Interviewer: What is the target, and where does the antibody sit?

Designer: It is carbonic anhydrase, the enzyme that interconverts carbon dioxide and bicarbonate. The site comprises a helix near the start of the chain, with neighbouring strands and loops. All structures and binding effects here are computed predictions, not experimental measurements.

Interviewer: The target sequence is: MFMNFVGFADVLSSWEKLLEGNKRFISGNLAKKDFSLEKRKELLKGQKPYAVVVGCSDSRVPPEIIFDQGLGDIFVIRVAGNVLDPVSLGSIEYAVEHLKTPLIVILGHTRCGAVQATIHSHGKAEGNLKAIVEKIMPAVANAKKVAKSEEDLLNKAIEENVKLQKEFMLKNSKIINKYVRANKVQIVMAIYDLETGEVKIIK

The starting antibody Fv is: VH: QVQLQQSGPGLVKPSGTLSLTCAVSGASINDIALISWVRQSPGRGLEWIGGILLNDYTIYSPSLKSRVTMSVDQPKNQFSLHLTSVTAADTAVYYCARVTYKGTYWGQGTLVTVSS VL: DIQLTQSPSSLSVSVGDRVTITCRASQAIGNKLAWYQQKPGKAPKLLLYAASNLASGVPSRFSGSGSGTDFTLTISSLQPEDFATYYCQHVGDYLFFGGGTKVEIK

Predicted structure:
């Protein structure tokens, strides 16, 4: 019986690799990556990503680039506003349970267009964008209670949205909740700064 | 570059509470993936006390869990250890530590003696 | 809980000797083992991580091997500065240490 899939040493290793990659991205000293046929053949045996990154679809926030990662290194879910639903939860659950991925990073970013749109639309949107706006609205409502300016409102809503998606994940996934409670998976909340390129943990 | 500086009393009375603080300089404590406390007594070598992972999850050694509390003070860039109901067996050099993927980096150590 | 048993508890050796220290885990731990050197009055210093990787600034005479339950630290030719106590540490759900091996002058 396999009772111990991951330890916090794996979480520590995963997070440090992402941070080191982000430092290389910021400095422009990118690592050489293996895109060879030999690497692709190796990966035919399977994938072992060491982190799941839930990020925004914003073209300025590609996780593999901002963390300087190669083929097979990270498992990526991207949706406008980095929101979660049952389909995206299914993807995360696959990585956690079947791939034994020890780290989930919920990554918001500064100047997030989906959060901005939610603030200015007052919860109204056309078509399927409504589904995204509705998921962000509770974070905007919470941010309004404490925001001191329009800029502060956007920044606080971006952070509250990341927190809201963590709460949604834990409430709506028995699988993820089980692994987190057993200390087999850790969830990190972070913000990517579009200007500096830096990823910072939030609480 | 990152430095750990310990502080706290070196003498604690039996049944009292051992309290130590570790100040972090050269980095924000929020940027340290795992902070930890370790002690070393003459009879038992190195003993891990506990740690705080990603500034969120606290894990204590099972042998000390009932008596130990660790905490982070983000505004002061510090973390702390409290060990209750101490006896002579708790006399040791106490280290705070920063644990990375590539190993552990230690504070200077604080001798704490439990004596009347 | 995983227990680490180091052997021997002490060694009397001469400069130039090949030194071998073992660490046995009570359960399989993959390569999640670190080795530390400690001199009197000083904090431990990392020698090896992930069983076999040398830490920065550690001389090449230090090497590590093993996976699963049985691990070895080897010093190929002992130098005067290598007289110290050596500890293994499991880096898993907990960060437990072995009991130590003291390497002394013969």
């Amino acid at each position: 019986m396999f009772m111990n899939f991951v330890g916090f040493a794996d979480v520590l290793s995963s997070w440090e690799k992402l941070l080191e990659g982000n430092k290389r991205f910021i400095s422009g000293n990118l690592a050489k990556k293996d895109f060879s046929l030999e690497k692709r053949k190796e990966l035919l045996k399977g994938q072992k990503p060491y982190a799941v990154v839930v990020g925004c679809s914003d073209s300025r926030v590609p996780p593999e680039i901002i963390f300087d990662q190669g083929l097979g290194d990270i498992f990526v879910i991207r949706v406008a506003g980095n929101v979660l639903d049952p389909v995206s939860l299914g993807s995360i659950e696959y990585a956690v349970e079947h791939l034994k991925t020890p780290l989930i990073v919920i990554l918001g970013h500064t100047r997030c267009g989906a959060v901005q749109a939610t603030i200015h639309s007052h919860g109204k949107a056309e078509g399927n964008l409504k589904a995204i706006v509705e998921k962000i609205m509770p974070a905007v409502a919470n941010a309004k209670k404490v925001a001191k300016s329009e800029e502060d409102l956007l920044n606080k809503a971006i952070e509250e949205n990341v927190k809201l998606q963590k709460e949604f994940m834990l409430k709506n996934s028995k699988i993820i909740n089980k692994y987190v409670r057993a200390n087999k998976v850790q969830i990190v909340m972070a913000i990517y700064d579009l200007e500096t390129g830096e990823v910072k943990i939030i609480k | 570059q990152v430095q750990l500086q310990q502080s706290g009393p070196g003498l604690v009375k039996p049944s009292g509470t051992l309290s130590l603080t570790c100040a972090v300089s050269g980095a924000s404590i929020n940027d340290i993936a795992l902070i930890s406390w370790v002690r070393q007594s003459p009879g038992r070598g190195l003993e891990w006390i506990g740690g705080i992972l990603l500034n969120d999850y606290t894990i204590y050694s099972p042998s000390l869990k009932s008596r130990v509390t660790m905490s982070v003070d983000q505004p002061k860039n510090q973390f702390s250890l409290h060990l209750t109901s101490v006896t002579a067996a708790d006399t040791a050099v106490y280290y705070c530590a920063r644990v990375t993927y590539k190993g552990t980096y230690w504070g200077q150590g604080t001798l704490v003696t439990v004596s009347s | 809980d995983i227990q680490l048993t180091q052997s021997p508890s002490s060694l009397s050796v001469s400069v130039g000797d090949r030194v071998t220290i073992t660490c046995r885990a009570s359960q399989a731990i993959g390569n999640k083992l670190a080795w530390y050197q400690q001199k009197p009055g000083k904090a431990p210093k990392l020698l090896l991580y992930a069983a076999s990787n040398l830490a920065s600034g550690v001389p090449s005479r230090f090497s590590g091997s093993g996976s699963g339950t049985d691990f070895t630290l080897t010093i190929s030719s002992l130098q005067p500065e290598d007289f110290a106590t050596y500890y293994c540490q499991h880096v898993g759900d907990y960060l437990f240490f072995g009991g130590g091996t003291k390497v002394e002058i013969k």

What touches what?

Designer: Numbering is sequential along each chain, and residues without a VH or VL label are the target's. VH Leu34, VH Leu53, VH Ile59 and VL Leu95 gather around Phe8. VH Leu54 meets Trp15 and Val188, VH Tyr101 lies against Ser13 and Glu16, and VL Lys32 forms a salt bridge with Asp10.

Interviewer: What does VH Ile35→Trp do?

Designer: Predicted affinity rises, making this mutant the reference, the design on which further substitutions are built and judged. Neither side chain holds a steady target contact, so the effect is probably indirect. The pose shifts, bringing VH Ile32 onto Trp15, Val188 and Ile201, while VH Leu34 leaves Leu12, VH Leu54 leaves Trp15, and VH Asn55 loses its backbone hydrogen bond to Lys203.

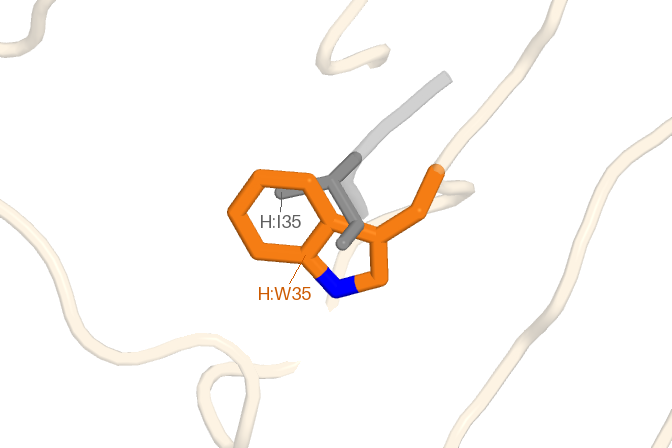
VH Ile35→Trp, old side chain gray and new orange; target residues, blue in close-ups, are too distant to appear here. Throughout, dashed lines are the polar contacts of just the one model drawn; the text counts only contacts that most of the models share.

Interviewer: And VH Ile32→Trp + VH Leu34→Met + VH Tyr101→Ile?

Designer: Predicted affinity falls sharply, and no reliable binding arrangement emerges. The original residues cover the Trp15 patch, Phe8 and the helix around Ser13, respectively. With all three disturbed, no single substitution can be blamed.

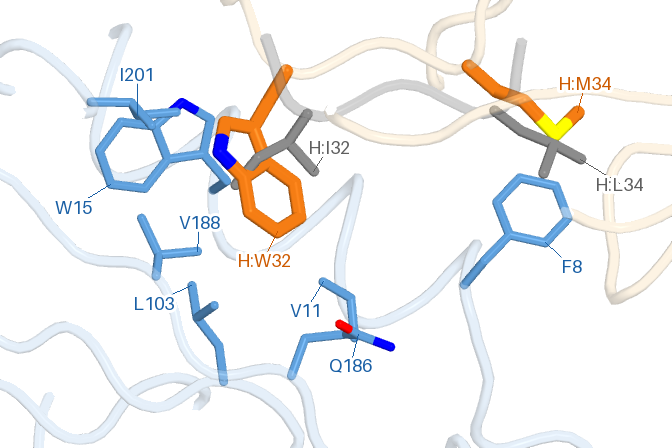
VH Ile32→Trp + VH Leu34→Met, with target Phe8, Trp15 and Val188.

Interviewer: What about VH Ile32→Tyr + VH Tyr101→Asn + VH Lys102→Arg?

Designer: It comes out far behind in the prediction, again without a trustworthy pose. The salt bridge from VH Lys102 to Glu16 is also at stake. Both triple mutants remove VH Tyr101, suggesting that its ring matters, but both also alter VH position 32.

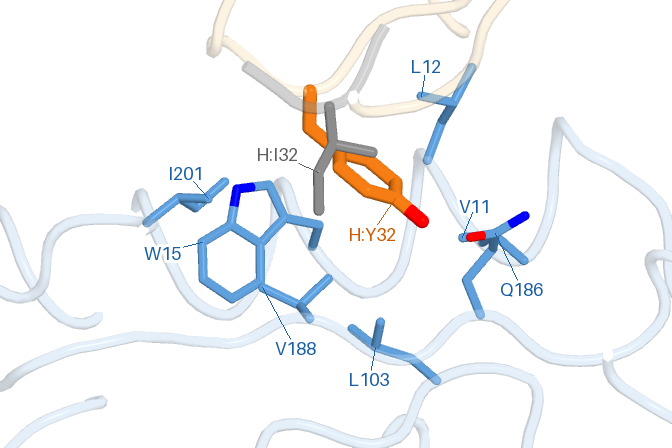
VH Ile32→Tyr, with target Trp15, Val188 and Ile201.

Interviewer: How does VH Ile32→Val + VH Tyr57→His fare?

Designer: It is expected to be a stronger binder and becomes the reference. The smaller valine keeps Trp15 but gives up Val188 and Ile201. Where the tyrosine rests on Asn183, histidine lies against Gln186 and hydrogen-bonds to it, which may outweigh the lost packing.

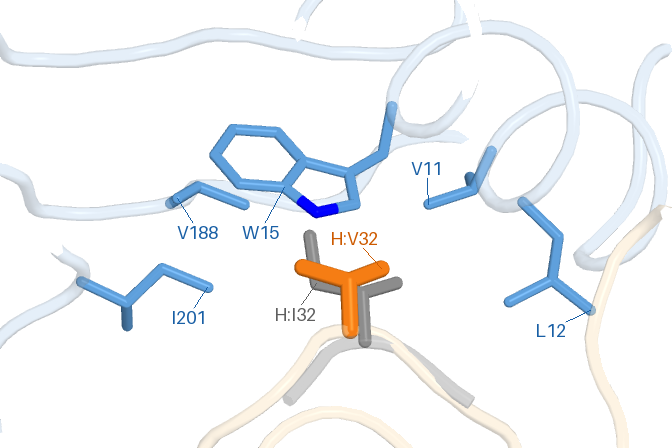
VH Ile32→Val, with target Val11, Leu12 and Trp15.

Interviewer: What happens with VH Val99→Ile + VL Val91→Leu?

Designer: Predicted affinity is higher, and both carry forward. VH Ile99 still only grazes Leu12, and VL Leu91 keeps Phe8 and Ala9. Elsewhere, VH Leu53 gains Val11 while VH Lys102 loses its salt bridge. The larger hydrophobic side chains may fill space better beside the helix.

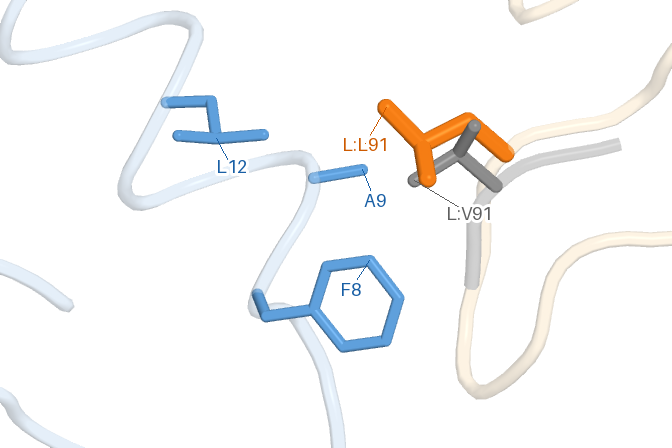
VL Val91→Leu, with target Phe8, Ala9 and Leu12.

Interviewer: And VH Ile99→Leu?

Designer: Predicted affinity is lower, so isoleucine stays. Both isomers merely brush Leu12, and the contacts do not explain the difference.

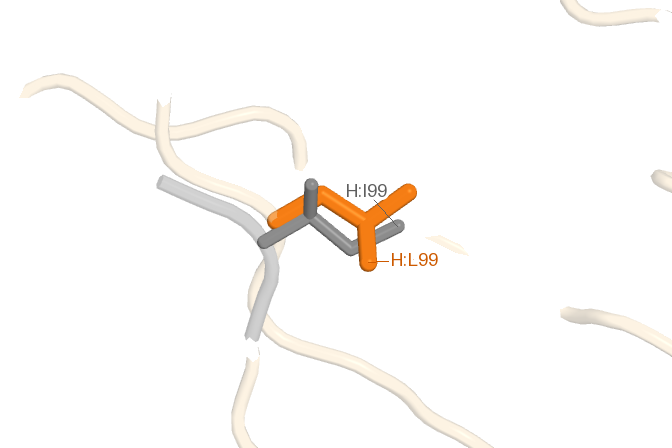
VH Ile99→Leu, with no target residue near enough to draw.

Interviewer: What of VH Ile59→Val + VH Gly103→Ser + VL Asp93→Ser?

Designer: This mutant comes out ahead in the prediction and is the new reference. VH Val59 retains Phe8, VH position 103 still has no lasting contact, and VL Ser93 skims Val6 through Phe8, much as aspartate does. New contacts arise elsewhere: VH Asp56 forms a salt bridge with Lys166, and VL Lys32 meets Ala9. Removing a charge beside nonpolar residues might help, but that change is not isolated.

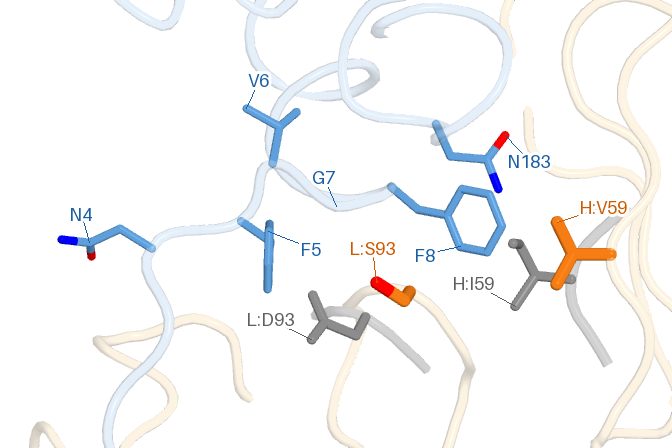
VL Asp93→Ser + VH Ile59→Val, with target Val6, Gly7, Phe8 and Asn183.

Interviewer: How about VH Leu34→Val + VH Thr100→Asn?

Designer: It is expected to be a much weaker binder. Valine still reaches Phe8, and asparagine adds only a glancing touch on Glu16 to the one on Leu12. However, VH Leu53 loses Val11, VH Leu54 loses Gln186, and VH Asp56 switches from Lys166 to Lys203. The pair seems to unsettle the surrounding packing, despite new contacts with Asn183 and Asp10.

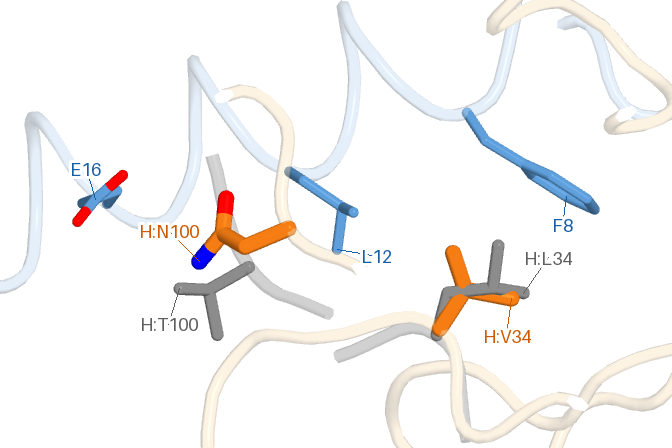
VH Leu34→Val + VH Thr100→Asn, with target Phe8, Leu12 and Glu16.

Interviewer: And VH Asp31→Asn + VL Gln27→Val + VL Tyr94→Phe?

Designer: Predicted affinity falls. Before and after, VH position 31 just brushes Ile201, VL position 94 grazes Phe8, and VL position 27 has no stable contact. VH Val32 loses Val188, which it reaches in the current reference, and that may contribute.

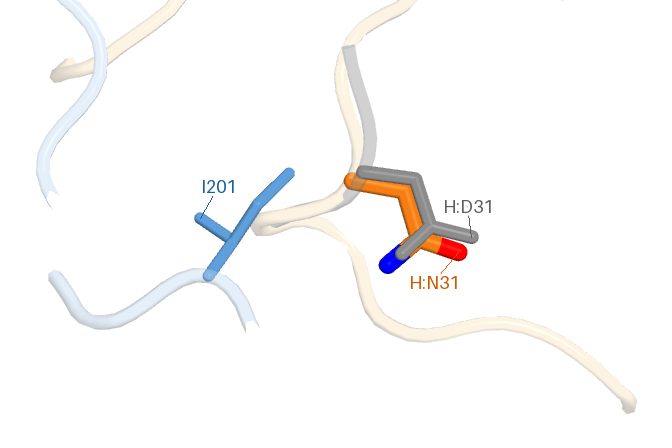
VH Asp31→Asn, with target Ile201.

Interviewer: What does VH Asn30→Glu give?

Designer: It comes out behind in the prediction. Glutamate lies against Lys203 as asparagine does, without forming the salt bridge its charge might suggest. VH His57 even regains its hydrogen bond to Gln186, so the contacts leave the decline unexplained.

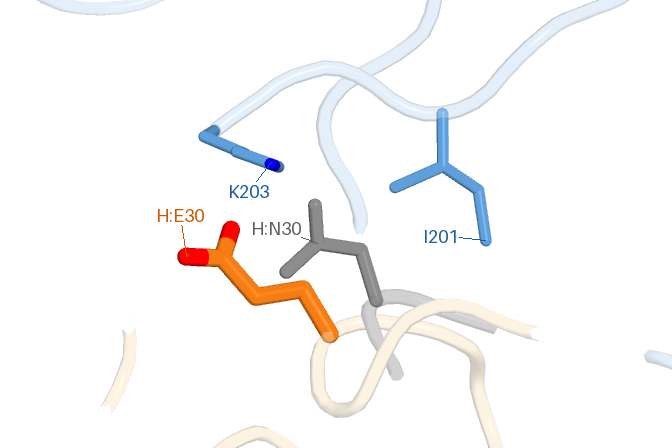
VH Asn30→Glu, with target Ile201 and Lys203.

Interviewer: What about VH Val32→Phe + VH Thr58→Pro + VL Lys32→Ala?

Designer: Predicted affinity rises, and all three enter the reference. Valine covers only Trp15 and Val188, whereas phenylalanine also reaches Val11, Leu12, Leu103, Gln186 and Ile201. A broad nonpolar ring suits this largely hydrophobic pocket between helix and strands, and plausibly drives the gain, though the substitutions come together. VH position 58 makes no steady contact either way, and VL Ala32 gives up the Asp10 salt bridge. Elsewhere, VH Leu54 gains Ile201 and VL Leu91 forms a backbone hydrogen bond with Ala9, while VH Leu53 loses Val11 and VH Asp56 loses Lys166.

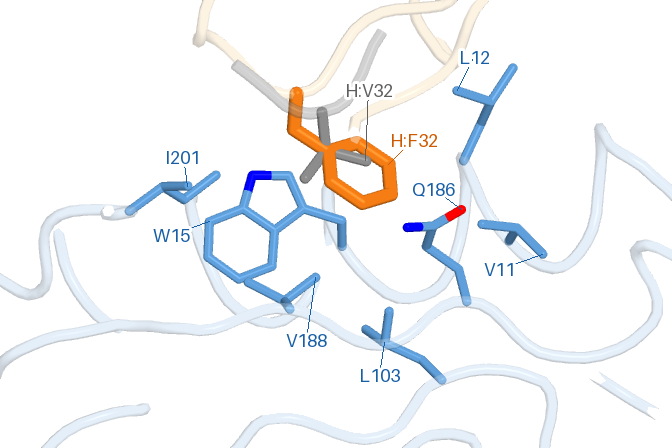
VH Val32→Phe, with target Val11, Leu12, Trp15, Leu103, Val188 and Ile201.

Interviewer: And VH Asp56→Leu + VL Leu91→Ile?

Designer: Predicted affinity is lower. VH Leu56 gains only faint contact with Lys166 and Gln186. VL Ile91 touches Phe8 and Ala9 but lacks the backbone hydrogen bond, and VH Phe32 loses Gln186. Branching close to the backbone may hinder that hydrogen bond.

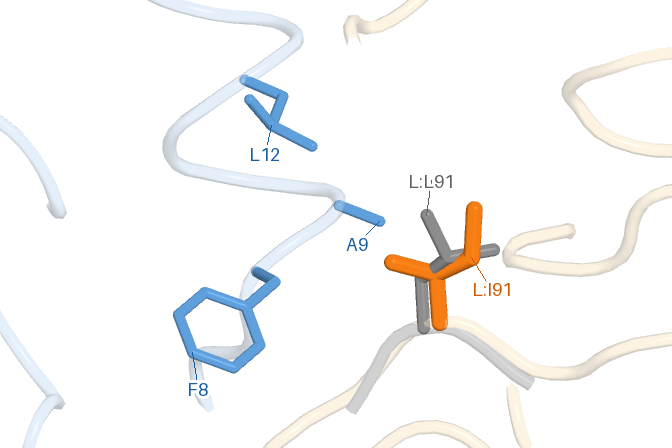
VL Leu91→Ile, with target Phe8, Ala9 and Leu12.

Interviewer: How does VH Phe32→Gln + VL Leu95→Ser fare?

Designer: Predicted affinity falls steeply. Glutamine keeps only Trp15 from the pocket, and serine loses leucine's contact with Phe8. Both replace hydrophobic packing with a polar group, so either could account for much of the loss.

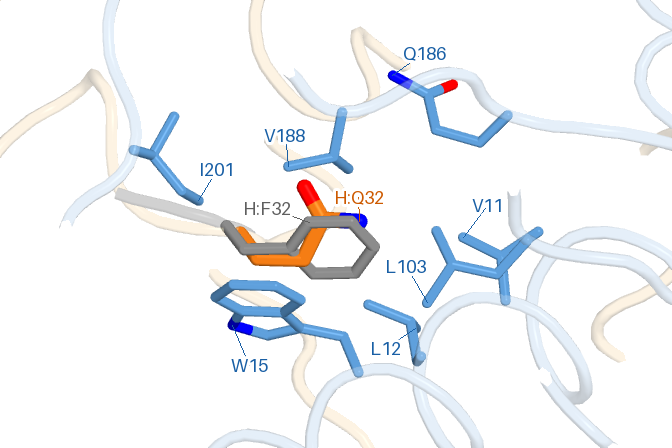
VH Phe32→Gln, with target Trp15, Leu103, Val188 and Ile201.

Interviewer: What happens with VL Gly30→Arg + VL Leu95→Met?

Designer: Predicted affinity is essentially unchanged, and the reference stands. Arginine adds a salt bridge to Asp10 where glycine has no steady contact, but methionine loses Phe8, and VL Leu91 shifts its packing from Ala9 to Phe8. The gains and losses may cancel.

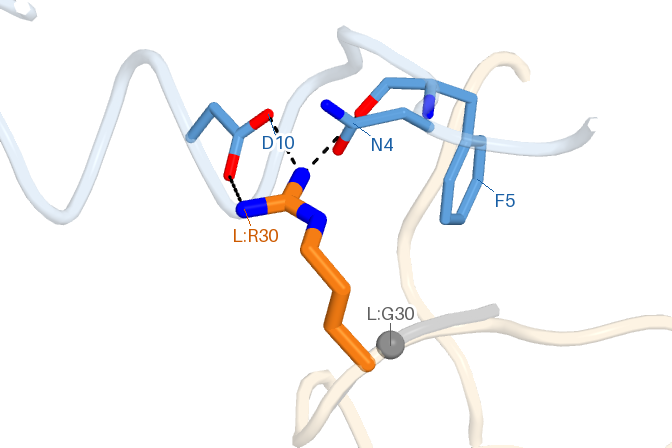
VL Gly30→Arg, with target Asn4, Phe5 and Asp10.

Interviewer: Which design is best overall?

Designer: The one that adds VH Val32→Phe + VH Thr58→Pro + VL Lys32→Ala. It also carries Trp35, His57, Val59, Ile99 and Ser103 in VH, and Leu91 and Ser93 in VL. Its interface is confidently modelled, and it is expected to be a far stronger binder than the starting Fv.

Its sequence is: VH: QVQLQQSGPGLVKPSGTLSLTCAVSGASINDFALWSWVRQSPGRGLEWIGGILLNDHPVYSPSLKSRVTMSVDQPKNQFSLHLTSVTAADTAVYYCARITYKSTYWGQGTLVTVSS VL: DIQLTQSPSSLSVSVGDRVTITCRASQAIGNALAWYQQKPGKAPKLLLYAASNLASGVPSRFSGSGSGTDFTLTISSLQPEDFATYYCQHLGSYLFFGGGTKVEIK

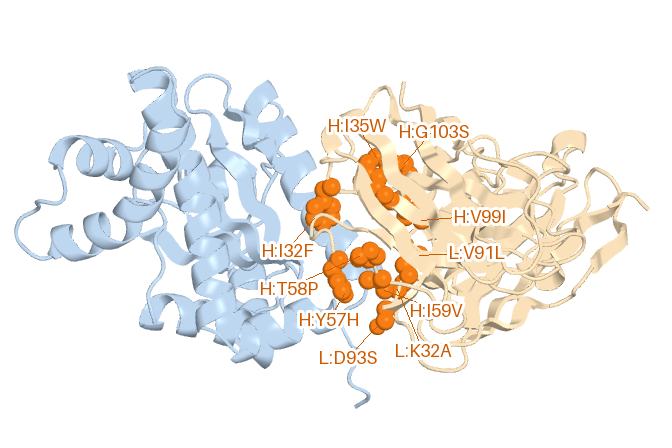
The final complex, target pale blue and binder pale orange, with side chains that differ from the start as orange spheres.

Interviewer: So what does this target want from a binder?

Designer: The predictions favor hydrophobic coverage of two places. The Trp15 pocket takes phenylalanine at VH 32, with VH Leu54 alongside, while Phe8 takes aliphatic side chains from VH Leu34, VH Val59 and VL Leu95. They also favor keeping the ring of VH Tyr101 along the helix, and isoleucine over leucine at VH 99. VH Trp35 helps without a steady contact of its own. Backbone hydrogen bonds complete the modelled interface, linking VL Leu91 to Ala9, VL Gly92 to Phe8 and VH Leu54 to Lys203.

Salt bridges appear more expendable. The predictions argue against polar replacements at the hydrophobic anchors, removing VH Tyr101 and shortening VH Leu34, although each of those warnings rests on mutants with several substitutions.